Designing a minibinder against an acyl-CoA thioesterase

Target, an acyl-CoA thioesterase from Intrasporangiaceae: MFETEFQMRLRDLNTANHVDNLEVLRIADEARVLFLGGVEGARNEGFGLLASMPPDVFLLAAAQHAEFRSEIMWEPGASYRVCCWIGHIGSSSFTVETEIYTSTEEPDAVTEATMVLVDQETKRPWPLSDDVRAALTEHLDEPLTLRPRSG

Starting binder: HREEEQEMLEEMLEELEEVFGEFDPEMMEELKEAIEEVDDEDFDQVFAQLAVMIDFYDDIKNGYFKNEADRERYIDKIEDALEALEDIREANQ

Co-folded model of the target and the binder:
């Protein structure tokens, strides 16, 4: 299980000293980038699970589901603790499960992103190489239980 | 380039039809209609949704799930992909 930490920022607040849901989604997004690598147009050398991906293959998010389970209160010096893992691996797709913790033993928010790798030249789904599949498999665990058909 | 992309969509649909059409021919007909007139800006998302459907359907067909709840979750992913395709088609009307 991949874990990382982000400092809470005063700019994360909405009008009621609660962290804005959009900022929670951005924190999940940042953790997923650190976990996978593959910033758009960037090489993945030595960075993230997709480090062996060719530079002309990119990530496409097919779906993202989120549950905001409790309000996140801003506290001076507090941090988001974020866990990421892989919930499912297909031929050219996989899911990334994310839990965000602030001050409890339970996650305050969870997300699941369904990712597809696409060959930038052909515009076709890129079948996972053996190296990428092996890297994703090292972080494979039970997917989150989320409400189906959110939309 | 559009002709090549349309050919690729049809090839992916053939892969789905070999496996999926034995279970739900009505759904295969809906998929064929959804990909007939795909705008250039939508091809990547249509490809992504078809790839998701293939991947989860293969797991269901091969029994690569731990229990019934897991199988239902895979079915939900397939249905999410179908809804995404329908949304794309409606946006083009």
């Amino acid at each position: 299980m991949f874990e990382t930490e982000f400092q809470m920022r005063l700019r994360d607040l909405n009008t009621a000293n609660h962290v804005d849901n959009l900022e929670v989604l951005r924190i999940a997004d940042e953790a997923r980038v650190l976990f996978l690598g593959g910033v758009e147009g960037a090489r993945n050398e030595g960075f993230g699970l997709l480090a062996s991906m060719p530079p002309d293959v990119f990530l496409l998010a097919a779906a993202q589901h989120a549950e905001f389970r409790s309000e996140i209160m801003w506290e001076p010096g507090a941090s988001y603790r974020v866990c990421c893992w892989i919930g499912h691996i297909g031929s050219s797709s996989f899911t990334v499960e994310t839990e965000i913790y602030t001050s409890t033993e339970e996650p305050d928010a969870v997300t699941e992103a369904t990712m597809v790798l696409v060959d930038q030249e052909t515009k076709r789904p890129w079948p996972l190489s053996d190296d990428v599949r092996a890297a994703l498999t090292e972080h494979l665990d039970e997917p989150l239980t989320l409400r189906p058909r959110s939309g | 380039h559009r002709e090549e992309e349309q050919e690729m969509l049809e090839e992916m649909l053939e892969e789905l039809e070999e496996v999926f059409g034995e279970f739900d021919p009505e759904m295969m007909e809906e998929l064929k209609e959804a990909i007939e007139e795909v705008d250039d800006e939508d091809f990547d998302q249509v490809f992504a949704q078809l790839a998701v459907m293939i991947d989860f359907y293969d797991d269901i067909k091969n029994g690569y799930f731990k229990n019934e709840a897991d199988r239902e979750r895979y079915i939900d992913k397939i249905e999410d992909a179908l809804e995404a395709l329908e949304d794309i088609r409606e946006a083009n009307q």

All structures were computer models, and every effect on binding was predicted from them rather than measured.

1. M8→Y/A48→I/Q49→R made a far better predicted binder than the starting design. On binder helix 3, I48 kept alanine's contacts with target L60 and V116 and also reached A62, while R49 retained a hydrogen bond to that residue's backbone and now lay against it. On helix 1, Y8 added target P125 to an existing contact with R124. Fuller packing probably outweighed the loss of binder Q45's hydrogen bond to target A61 and binder F47's contact with target K123, though no swap was tested alone. This mutant became the parent.

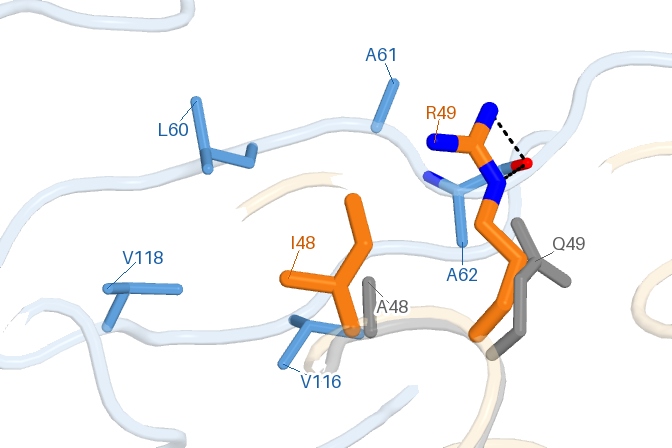
A48→I and Q49→R near target L60, A62 and V116, with old side chains gray, new ones orange and target residues blue. Only one of the repeated predictions is pictured each time, with dashes for its possible hydrogen bonds; the discussion ignores those that don't recur across predictions.

2. With K77→A/D80→N, computed binding went down sharply. In the parent's helix 4, K77 formed a salt bridge with target E112, and D80 paired with target R149 and hydrogen-bonded to H65. The mutant could not be placed reliably on the target, plausibly because both charges were gone. The parent was kept.

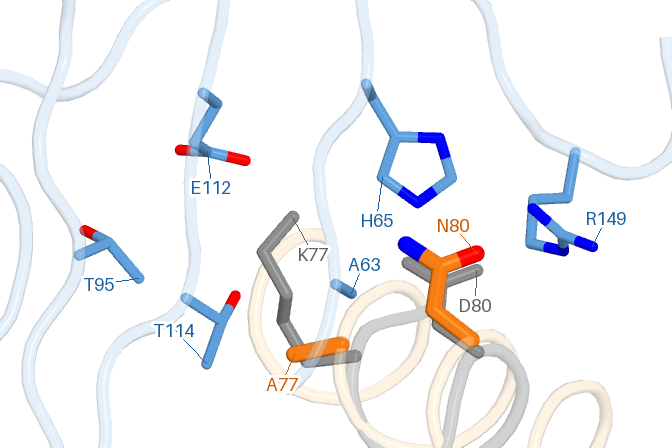
K77→A and D80→N, overlaid on the parent's pose, near target H65, E112 and R149.

3. R49→A/D55→E/D80→P was predicted to diminish binding greatly and was discarded. Its bound position was uncertain, leaving the parent's contacts as the only guide. There, D55 on helix 3 hydrogen-bonded to the backbone of target S91, S92 and S93 and to the S93 side chain. Glutamate may have been too long for that site, but the other swaps also removed side chains that engaged target A62, H65 and R149, and proline tends to break helices.

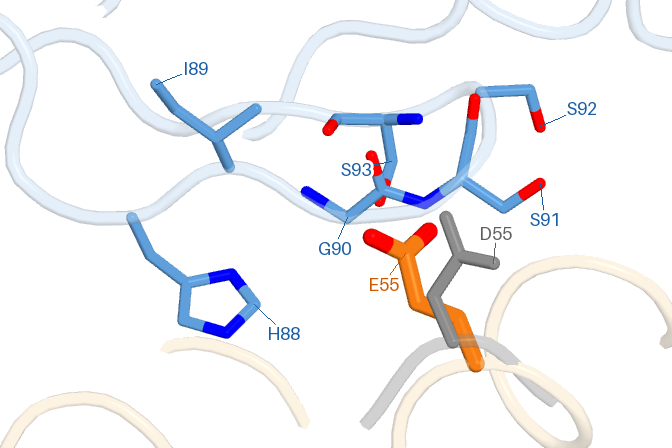
D55→E, overlaid on the parent's pose, beside target G90, S91, S92 and S93.

4. Predicted affinity fell steeply for E5→R/Y8→F/F23→I, all on helix 1, and the parent stood. No dependable complex emerged. Binder E5 had sat just within reach of target R124, so arginine there may have been repelled. Binder Y8 lost only its hydroxyl, and F23 had no consistent target contact, although changing it could have affected the fold.

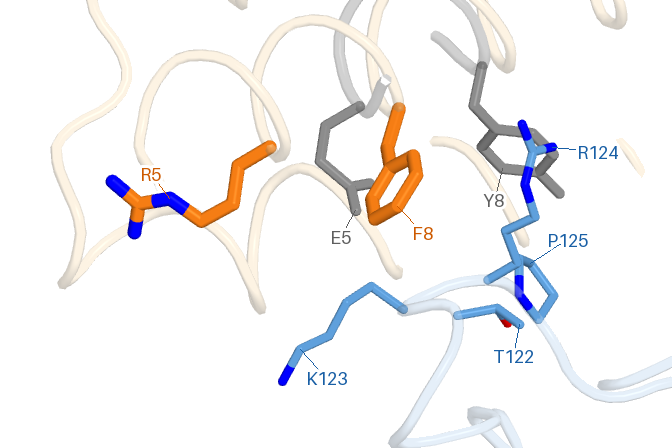
E5→R and Y8→F near target T122, R124 and P125.

5. Predicted binding was stronger with D44→I/D70→S. On helix 3, D44 had only grazed target L60 and K123, whereas I44 settled against both and against V118, as suits a nonpolar side chain on a largely hydrophobic patch. On helix 4, S70 made no lasting contact but removed a negative charge close to target E142. Either swap or both could have supplied the gain, and this mutant became the parent.

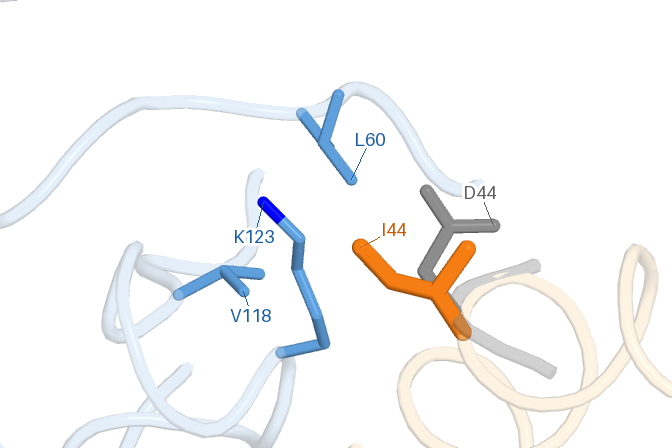
D44→I beside target L60, V118 and K123.

6. E4→D/E5→K/D59→S gave a much poorer predicted binder, with no trustworthy bound structure, and was dropped. In the parent, the backbone of E4 and the charge of E5 both engaged target R124, while D59 on helix 3 hydrogen-bonded to target H88. Lysine probably turned attraction into repulsion, and serine may have been too short to reach the histidine.

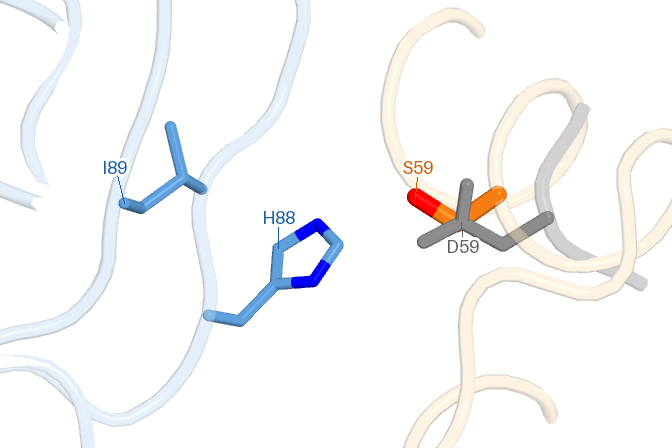
D59→S beside target H88 and I89.

7. Computed binding went down with K66→Q/N67→S, so the parent stayed. In this binder loop, K66 had rested against target E142 and formed a salt bridge with it, but neutral Q66 found no regular partner. Binder position 67 had none before or after, making the lost charge pair the likelier cause. Binder E4 also lost its hydrogen bond to target R124.

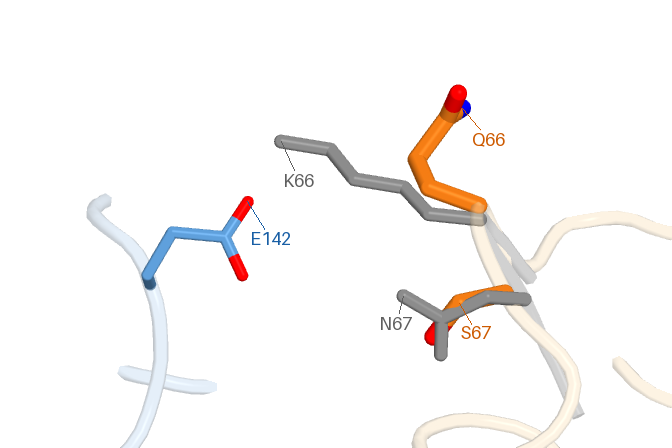
K66→Q and N67→S with target E142.

8. F47→A/E72→Q left predicted binding about the same and was not carried forward. On helix 3, A47 kept phenylalanine's contact with target P125 but lost R124, as did binder E4 and E5. Binder F43 gained contacts with target K123 and R124, perhaps compensating. Position 72 on helix 4 had no stable target contact in either form.

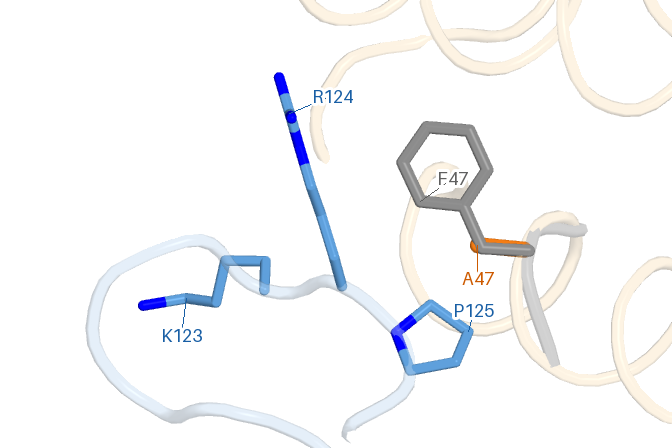
F47→A near target K123, R124 and P125.

9. Predicted binding was far weaker for I48→Y/A51→L, which was set aside. In the parent's helix 3, I48 fitted against target L60, A62 and V116, and A51 against target P125. Both swaps added bulk, so crowding was a reasonable explanation, though the modelled complex was too uncertain to confirm it.

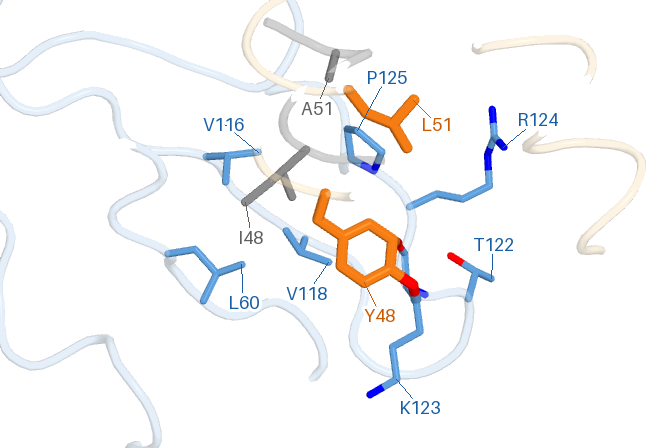
I48→Y and A51→L near target L60, V116, V118 and P125.

10. V38→A/D76→N/K77→T sent computed binding far down, and the parent remained. Binder loop position 38 made no persistent target contact either way, and N76 on helix 4 engaged target R149 more fully than aspartate had. Binder T77, short and neutral, merely brushed target E112 and T114. Losing lysine's salt bridge to target E112 was the most apparent explanation.

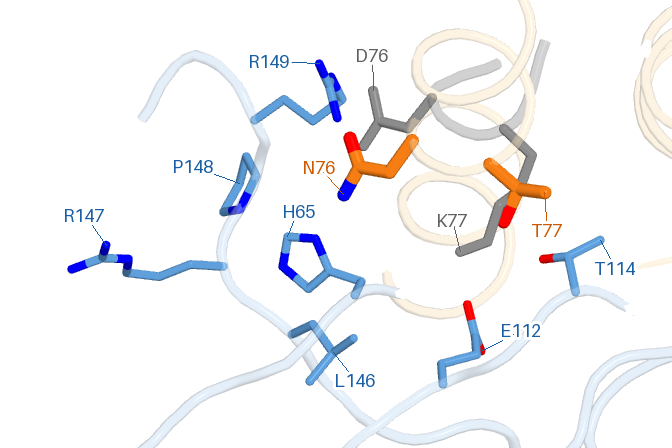
D76→N and K77→T near target E112, T114 and R149.

11. F56→Y/Y74→Q/K77→T was a far poorer predicted binder and was not kept. On helix 3, Y56 still leaned on target H88, but Q74 on helix 4 lost tyrosine's contact with that histidine. Binder T77 again gave up the salt bridge to target E112. A new hydrogen bond from binder R73 to the backbone of target L144 apparently could not offset these losses.

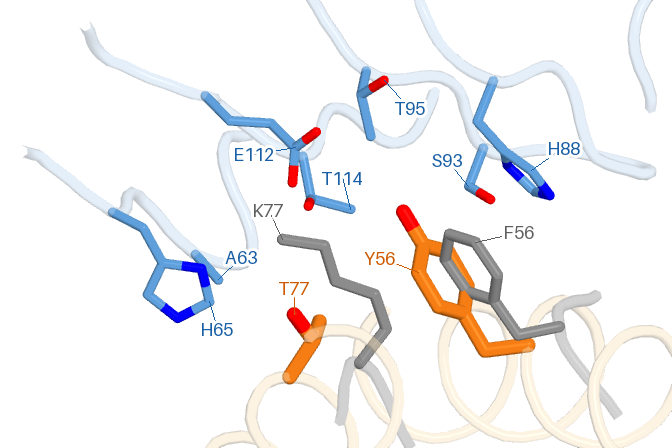
F56→Y and K77→T near target H65, H88, E112 and T114.

12. For K66→Q/Y74→Q, predicted affinity fell a long way, leaving the parent in place. The swaps removed the charge that paired with target E142 and the ring that met target H88, and no convincing complex was found. Mutant 7 had carried K66→Q at a smaller cost, which suggested that binder Y74 mattered too.

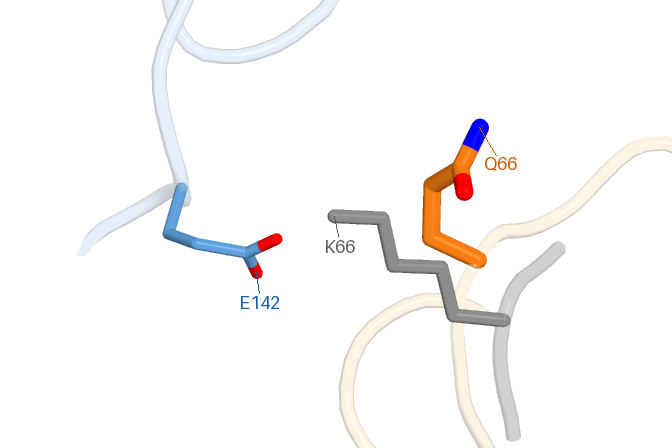
K66→Q, overlaid on the parent's pose, with target E142.

13. I48→V/D55→Q/F56→L was predicted to diminish binding severely and was abandoned. Its placement was unreliable, and three sites on helix 3 had changed together. Valine offered less surface to target L60, A62 and V116, glutamine brought extra length and no charge to target S91–S93, and leucine removed a ring beside target H88. Any of these could have contributed.

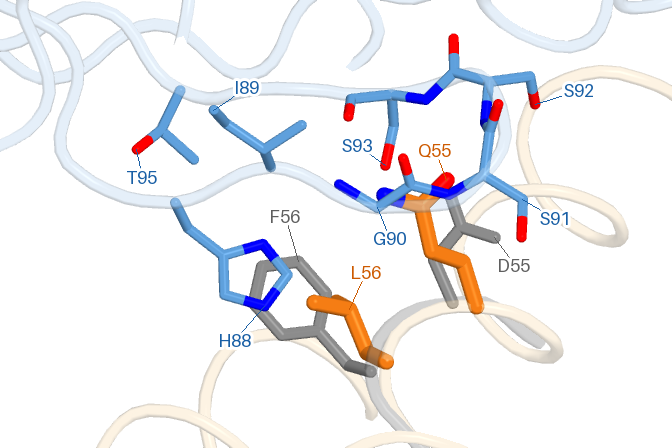
D55→Q and F56→L, overlaid on the parent's pose, near target H88, S91, S92 and S93.

14. With D55→E/R73→K, predicted binding was much weaker, and the parent was retained. Both charges were preserved, yet the mutant had no well-defined bound position. As in mutant 3, glutamate's extra carbon may have spoiled the hydrogen bonds to target S91–S93. Lysine on helix 4 may also have failed to reproduce arginine's contact with target P143.

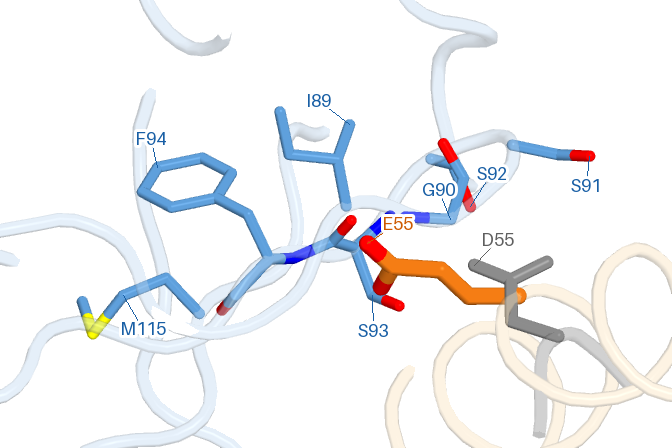
D55→E, overlaid on the parent's pose, near target S91, S92, S93 and F94.

15. Predicted affinity fell with E5→D/F47→S/D55→S, which was not adopted. Binder D5 kept the salt bridge to target R124, and S47 still met target P125, with binder F43 stepping in as in mutant 8. Binder S55 lost aspartate's hydrogen bonds and only skimmed the target, the likeliest cause, although binder I44 also lost target L60. The drop was smaller than in mutants carrying E55 or Q55, perhaps because serine fitted without crowding.

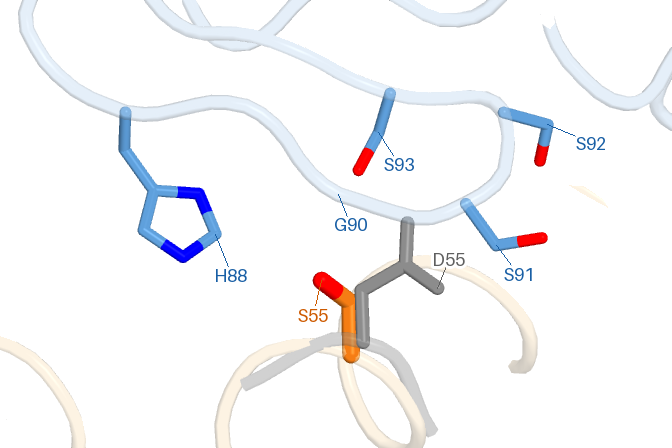
D55→S near target H88, G90, S91 and S93.

The best design was mutant 5, a far better predicted binder than the start, with a confidently modelled interface. It carried M8→Y/D44→I/A48→I/Q49→R/D70→S: HREEEQEYLEEMLEELEEVFGEFDPEMMEELKEAIEEVDDEDFIQVFIRLAVMIDFYDDIKNGYFKNEASRERYIDKIEDALEALEDIREANQ

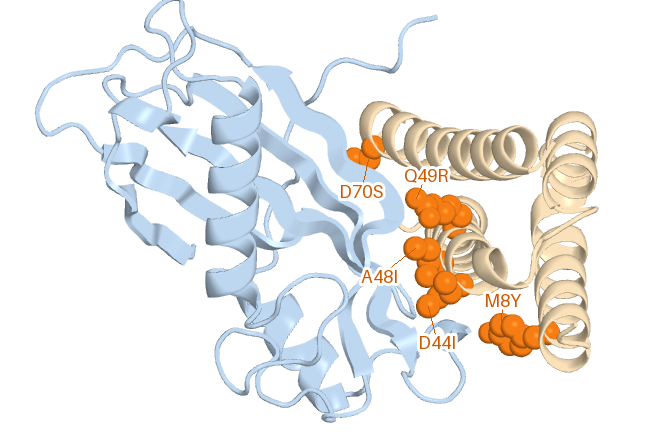
The final complex, with the target pale blue, the binder pale orange and side chains changed from the start as orange spheres.

Because swaps always came in groups, the preferences of single positions remained inferences. On binder helix 3, the predictions favored medium-sized hydrophobic side chains at 44 and 48 against target L60, V116 and V118, arginine at 49 beside target A62, and a small residue at 51 against target P125. They also favored aspartate at 55, whose short carboxylate suited target S91–S93. Aromatic binder residues at 56 and 74 and a hydrogen-bonding D59 surrounded target H88, and binder Y8 covered target R124 and P125. Binder position 47 tolerated alanine.

Around this core, the predictions favored complementary charges: acidic binder residues at 5 and 80 for target R124 and R149, and lysines at 66 and 77 for target E142 and E112. They argued against neutralizing or reversing those charges, keeping an acid at 70 near target E142, adding bulk at 48 and 51 together, and lengthening or shortening the aspartate at 55.